# A two-helix binder on a phage tail assembly chaperone

## The sequences and the site

The target is a phage tail assembly chaperone from Roseovarius, possibly only one domain of it.

Target sequence: MTSFRFNPRPTTWVTVRLNVPAEDGPQVQTFRAKFLILPQEERNRLGTLDGKAGLEQVWLDWQEIADVDGKPIPYSDALRAELLEFDYVLLGVADAYARAMMGIEAKN

The binder is a 64-residue minibinder, and it begins as this template: SEEEIEDIEGQIDFLEGLIKLVKEVYKKISSKDEALKEYALEVLDDIKEIKDPFKEMLEKLKEQ

Predicted structure:
């Protein structure tokens, strides 16, 4: 057991499930996203943002995104912005963040 | 308490912002892309289901 460590900007890793378009119909694919858990005041502010901008404030990192050859694609702010231009990515990330928000509040 | 009510209202407002986002995406999806439209509706329903418990909690706190 370790001592309590206060983190004013806590984060969590969650699985993002995407319905990725494919020629023979949508395929479910997954990756891991690191989301910022916003303080109460910041959550209220986020509700006033347009969606891409809001998601870019809380989606901080990822794992298990790979290119077509299976090579890992490292996180970058620029690639995050490009990914969010795809509707199926934006939809999957928004859903995952909503679920992450629910998990944070479940114990209180 | 009023603090609890404000917190829950803020969470509902946040989820309603995400619902608005998904609705705007849905409106712009091509009528030919039925799979993507269905996906958007699934996400919309999921976020609404996440919101429902917060609305119930808010109603109970306001009942006195």
């Amino acid at each position: 057991m370790t001592s309590f460590r206060f983190n004013p900007r806590p984060t969590t890793w969650v699985t993002v499930r995407l319905n990725v378009p494919a020629e023979d119909g949508p395929q479910v694919q997954t990756f891991r996203a690191k989301f910022l858990i916003l303080p109460q005041e910041e959550r209220n502010r986020l509700g006033t943002l347009d969606g891409k901008a809001g998601l870019e404030q809380v989606w901080l990192d990822w794992q298990e995104i790979a290119d077509v050859d299976g090579k890992p694609i490292p996180y970058s702010d620029a690639l995050r912005a490009e990914l969010l231009e795809f509707d199926y990515v934006l939809l999957g990330v928004a859903d995952a963040y909503a679920r992450a928000m629910m998990g944070i509040e479940a114990k209180n | 308490s009023e603090e609890e009510i404000e917190d829950i209202e803020g969470q509902i407002d946040f989820l309603e912002g995400l619902i608005k986002l998904v609705k705007e995406v849905y409106k712009k999806i091509s009528s030919k892309d039925e799979a993507l439209k269905e996906y958007a509706l699934e996400v919309l329903d999921d976020i609404k289901e996440i919101k429902d418990p917060f609305k119930e909690m808010l109603e109970k706190l306001k009942e006195q």

Nobody has measured binding here: the structures and the outcomes below are all computed.

The binder lays two helices on the target. Helix 1 runs past the target's Q40 to L55 stretch and its long helix from D87 to E105. Helix 2 follows that long helix too, and reaches the strand residues R17, L18 and N19 as well as P26. Much of this surface is greasy (L46, L90, L91, A98, M101, M102), but charged residues sit around it: R43, D95, R99 and E105.

## From Q11 to I50: greasy contacts beside charges

Suppose four binder residues change at once: Q11T, A40Y, I50N and F54L. In the template, Q11 hydrogen-bonds to the target's E105, A40 lies against L91, I50 covers A98, R99 and M102, and F54 meets M102. Does the interface survive? By the model, this variant is far less likely to bind, and the template stays. The complex can't be placed reliably, so there are no new contacts to compare. Polar N50 in a largely greasy spot is one plausible cause.

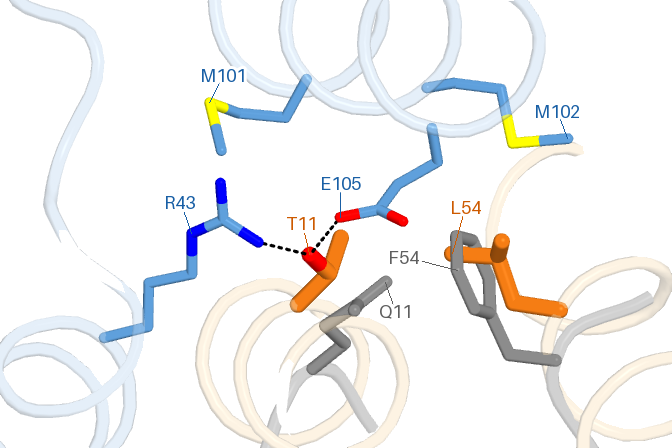
Q11T and F54L, with the old side chains in gray, the new ones in orange and the target's R43, M101, M102 and E105 in blue. Only one of the repeated predictions is pictured each time, with dashes for its possible hydrogen bonds; the text counts only contacts that most of the models share.

What if Q11 gains a charge and V25 turns polar? The changes are Q11E and V25S; V25 sits against the target's D87 and L91. Predicted binding is weaker, so the template is kept. E11 does form a salt bridge with the target's R43, but D7 loses its own. S25 hydrogen-bonds to D87 and gives up L91, and swapping that greasy contact for a polar one may be the cost.

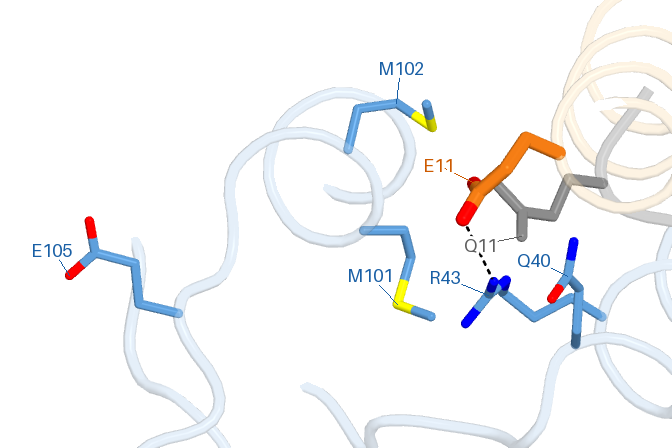
Q11E near the target's Q40, R43, M101, M102 and E105.

Can a long, flexible methionine replace a branched side chain in helix 2? This variant carries V43M, where valine touches the target's L91 and D95, and I50M, where isoleucine covers A98, R99 and M102. It scores far below the template, which remains in place. Again no trustworthy pose emerges, so contacts can't explain the drop. Methionine is greasy too, so polarity isn't the answer; shape may be.

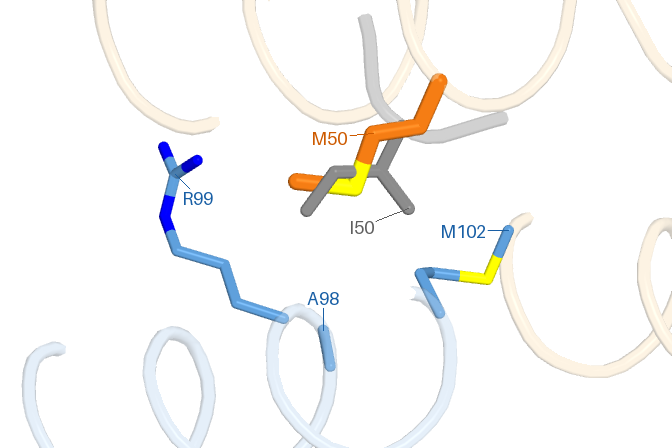
I50M near the target's A98, R99 and M102.

Now take Q11R, F14Y, V22I and I50E together. F14 packs against the target's L46, Y97 and M101, while V22 meets L91. Would you expect the new charges to help? Predicted affinity falls sharply, and the template doesn't change. R11 reaches M101 but lies close to R43, a like charge. Y14 trades L46 and M101 for L38, I22 keeps L91, and E50 still touches A98 and M102. An acid against those greasy residues is a likely problem, though four changes share the result.

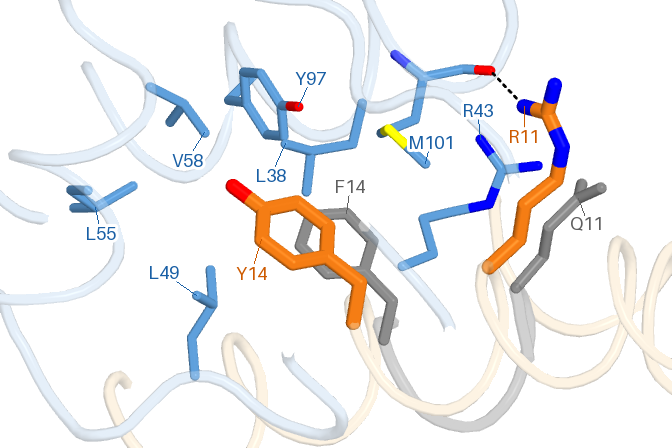
F14Y and Q11R near the target's L38, R43, L49, L55, V58, Y97 and M101.

## Y39 and the strand side

Y39 hydrogen-bonds to the backbone of the target's R17, N19 and G92, and packs against N19, Y88 and L91. D46 pairs with R99 while sitting near the like-charged D95. What follows from Y39T and D46Y? The pair is predicted to diminish binding by a wide margin, so the template holds. The whole pose shifts. T39 keeps only a hydrogen bond to N19 and contact with L91, and Y46 rests on R99 without the salt bridge. Threonine is probably too small to cover what the tyrosine ring covers.

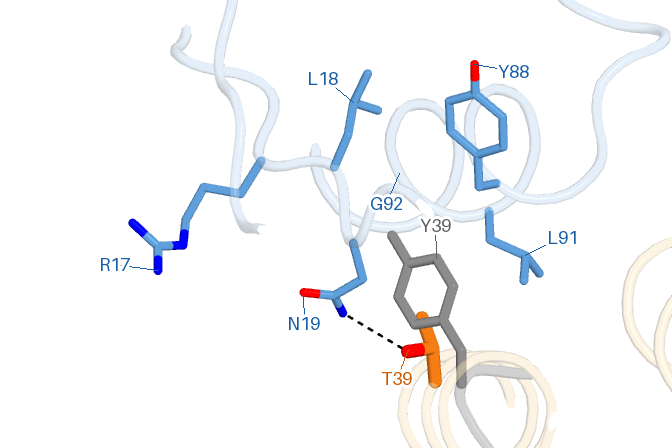
Y39T near the target's R17, L18, N19, Y88, L91 and G92.

Does a larger ring help at L36, which touches the target's Y88? L36F is tried with I47E, at a position that only grazes D95 and A98. The variant scores far below the template, and neither change is adopted. F36 actually gains contact with D87 and L91, so its contacts don't account for the loss. E47 is the more natural suspect, since it places an acid beside the acidic D95.

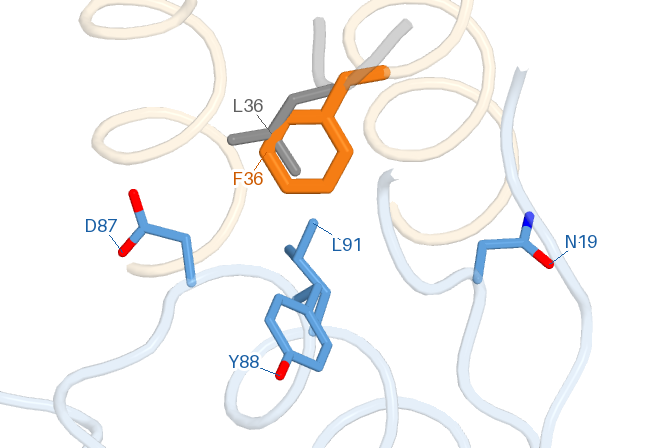
L36F near the target's N19, D87, Y88 and L91.

Would arginine at position 11 do better in milder company? Here Q11R comes with A40V, which adds a little bulk where A40 meets the target's L91. Predicted binding is weaker, and the template carries on unchanged. R11 now makes a salt bridge with E105, and V40 still touches L91, but L36 loses Y88 and V43 loses L91. The nearness of R11 to the target's R43, positive beside positive, may offset the gain.

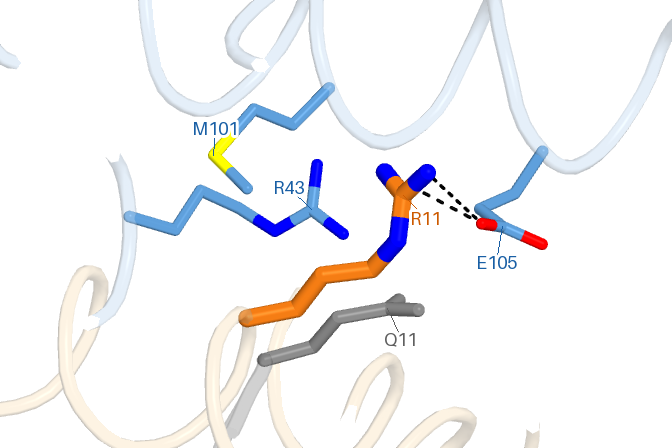
Q11R near the target's R43, M101 and E105.

What about a tyrosine at L21, which sits against the target's G51 and L90? L21Y is paired with E42D, where glutamate just brushes N19. The model rates this variant less likely to bind, so the template stands. Y21 keeps both partners and D42 has no steady contact, while elsewhere L18 lets go of A98 and V25 of L91. A bulkier, more polar side chain may suit this greasy spot less well than leucine.

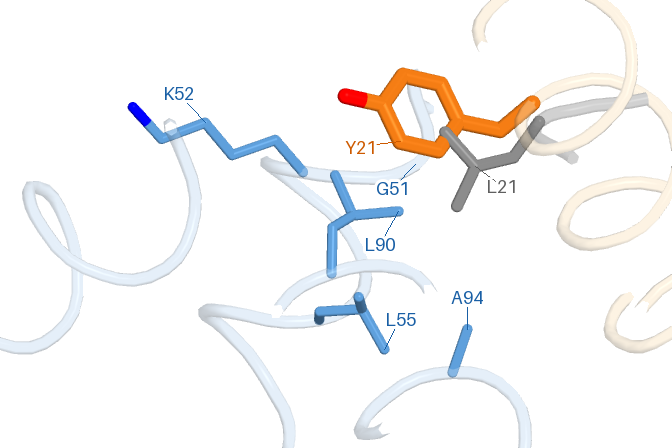
L21Y near the target's G51, K52, L55, L90 and A94.

Next come Q11R, A35W, Y39E and I47R, all at once. A35 is the small residue that meets the target's P26. Can the strand side take a tryptophan and an acid? Predicted affinity falls steeply, leaving the template as it was. No dependable pose is found, so the new contacts are unknown. Putting a charged E39 where an aromatic ring met Y88 and L91 is a likely contributor.

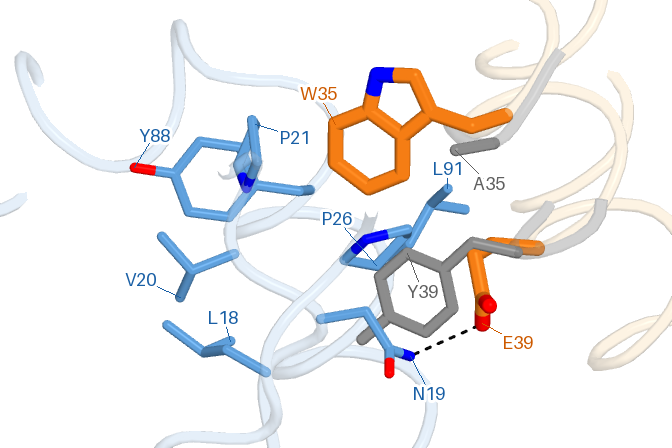
Y39E and A35W near the target's L18, N19, V20, P21, P26, Y88 and L91.

Is it the ring of Y39 that counts, or its hydroxyl? Y39F removes only the hydroxyl, but it arrives with F14H. The variant scores about level with the template, which is retained. F39 loses the hydrogen bonds to the target's backbone yet still packs against N19, L91 and G92; H14 keeps L46 and M101. The ring may do most of the work at position 39, unless the two changes cancel out.

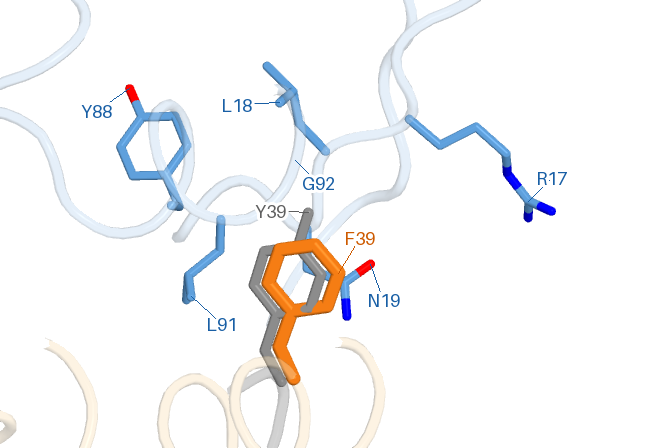
Y39F near the target's R17, L18, N19, Y88, L91 and G92.

## Helix 1, from D7 to V22

D7 forms a salt bridge with the target's R43 and touches Q40, with E105 nearby as a like charge. L18 lies on A98. How do D7E and L18N fare? The pair is predicted to diminish binding, so both are dropped. E7 finds no steady partner, and N18 makes only light contact with A94 and A98. A polar side chain facing two alanines is a reasonable explanation.

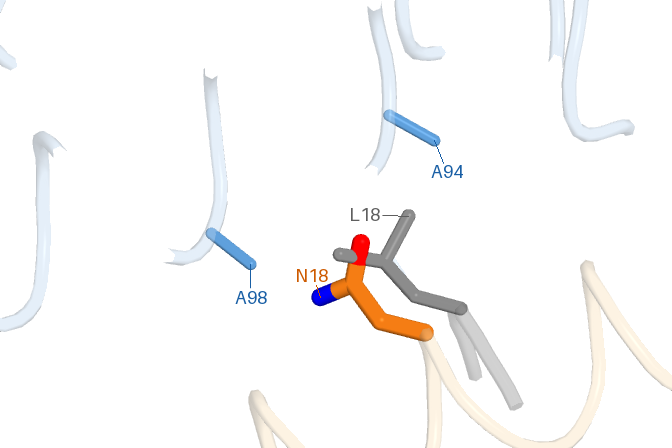
L18N near the target's A94 and A98.

Four changes follow: E16Q, G17A, V22A and M57R. E16 and M57 have no steady target contact, G17 skims G47, and V22 packs against L91. What can such quiet positions do? Predicted binding is stronger, and this variant becomes the new template. R57 forms a salt bridge with E105, a sensible match of opposite charges. A17 lightly meets L49 and G51, A22 barely reaches L91, and Q11 moves from E105 to R43. No single change can claim the gain.

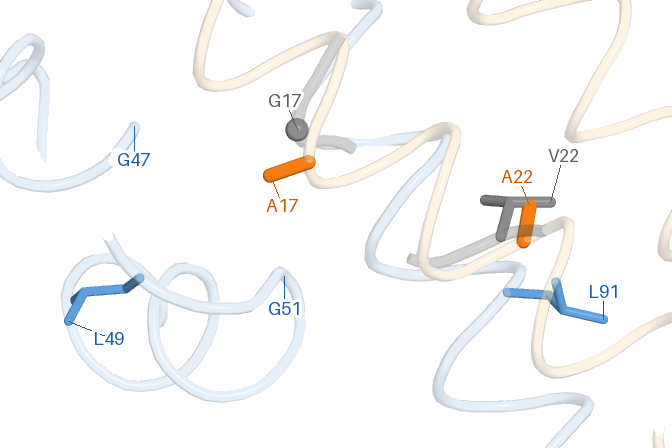
G17A and V22A near the target's G47, L49, G51 and L91.

In this new template, Q11 touches the target's R43 and M101, and F14 touches L46, G54 and Y97. What if both become flexible and greasy, as Q11M and F14L? The model predicts a further boost to binding, and the template is updated again. M11 packs against M101, M102 and E105; L14 reaches R43, L46, Y97 and M101. D7 loses its salt bridge with R43, so that pairing isn't essential. Greasy side chains probably suit the methionines here, though the two changes aren't separated.

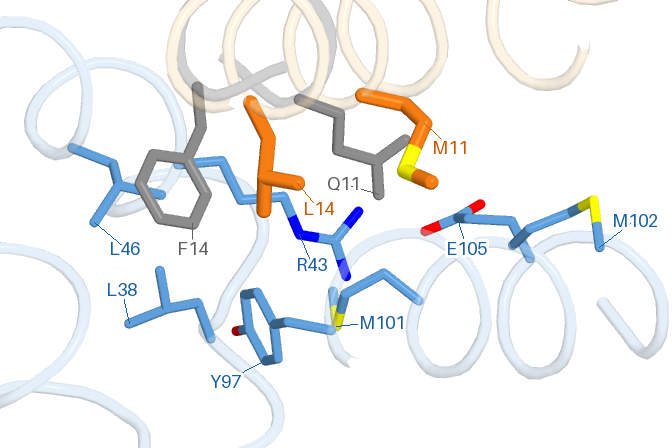
F14L and Q11M near the target's L38, R43, L46, Y97, M101, M102 and E105.

## Both helices, from E6 to F54

E6 now makes a hydrogen bond from its backbone to the target's Q40, and A40 still sits on L91. Do E6N and A40L disturb either? The variant scores below the template, which is kept. Yet N6 retains the backbone hydrogen bond, L40 still meets L91, and D7 even gains Q40. The contacts don't explain the loss; the extra size of leucine at position 40 is only a possibility.

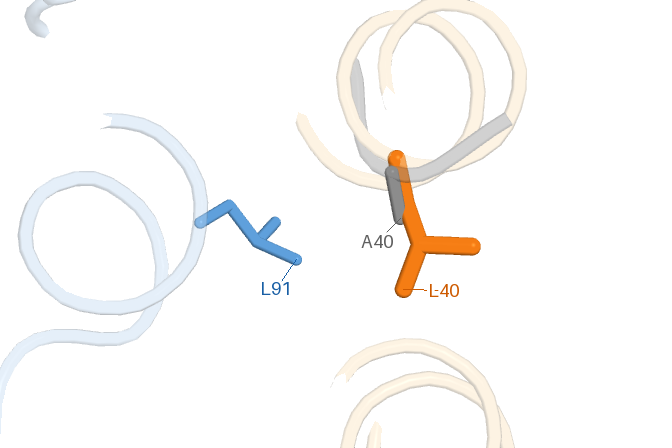
A40L near the target's L91.

Consider E9M, L15R, L21V and F54Y. E9 has no steady contact, L15 packs on the target's A98, L21 covers G51, L55, L90 and A94, and F54 touches E105. Is there room for a charge and a shorter side chain? This variant is far less likely to bind, by the model, and the template is untouched. Y54 gains hydrogen bonds to the backbone of E105 and A106, M9 stays idle, V21 loses L55, and R15 moves to M102. A charge replacing greasy L15 is a plausible reason.

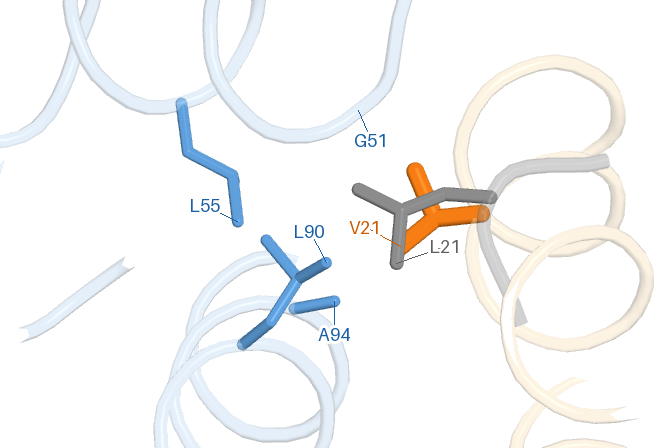
L21V near the target's G51, L55, L90 and A94.

Finally, how much do the polar contacts matter? E6R, D7G, Y39F and D46S alter several together; D7 by now only grazes Q40. Predicted binding is essentially unchanged, so the template remains. R6 has no steady contact, and G7 lightly meets Q40 and R43. F39 keeps its packing without the hydrogen bonds, and S46 replaces the salt bridge with hydrogen bonds to D95 and R99. These polar contacts may be replaceable, or gains and losses may balance.

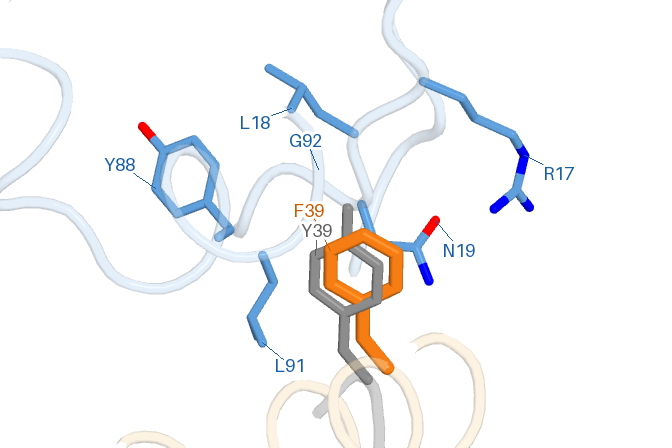
Y39F near the target's R17, L18, N19, Y88, L91 and G92.

The best design overall is therefore the template that gained Q11M and F14L, and it is predicted to bind far better than the start: SEEEIEDIEGMIDLLQALIKLAKEVYKKISSKDEALKEYALEVLDDIKEIKDPFKERLEKLKEQ

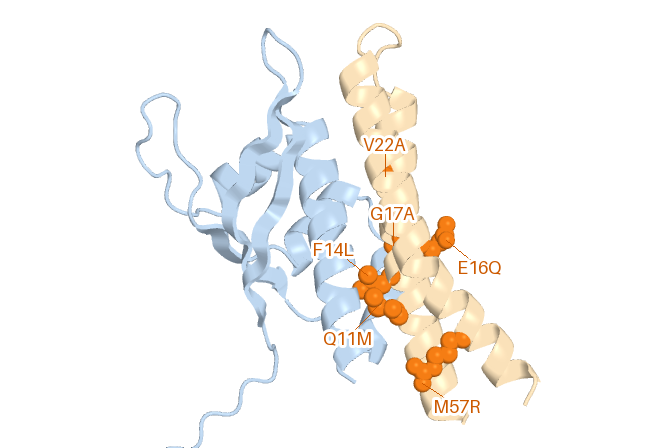
The whole final complex, with the target in pale blue, the binder in pale orange and the side chains that differ from the start as orange spheres.

## What this target wants from a binder

The predictions favor a greasy seam down helix 1. Positions 11 and 14 do best as methionine and leucine, facing the target's L46, Y97, M101 and M102, although they were changed together. Arginine at position 11 appears only in weaker variants, even with E105 in reach. Leucine is the safest choice at 15, 18 and 21, over G51, L55, L90, A94 and A98.

On helix 2, position 39 wants an aromatic ring against N19 and L91. Tyrosine and phenylalanine both hold up, while threonine and glutamate appear only in much weaker variants. Position 50 is best left as isoleucine: asparagine, methionine and glutamate all come with large predicted losses. Position 40 is best kept as alanine, since every larger residue tried there sits in a weaker variant.

Charge belongs at the rim. R57 can pair with E105, while D46 pairs with R99 but seems replaceable by serine. What to avoid is a charged or polar side chain pressed into the greasy seam, or an acid added beside D95. Because nearly every lesson comes from changes made together, each is a lean in the predictions, best tested one change at a time.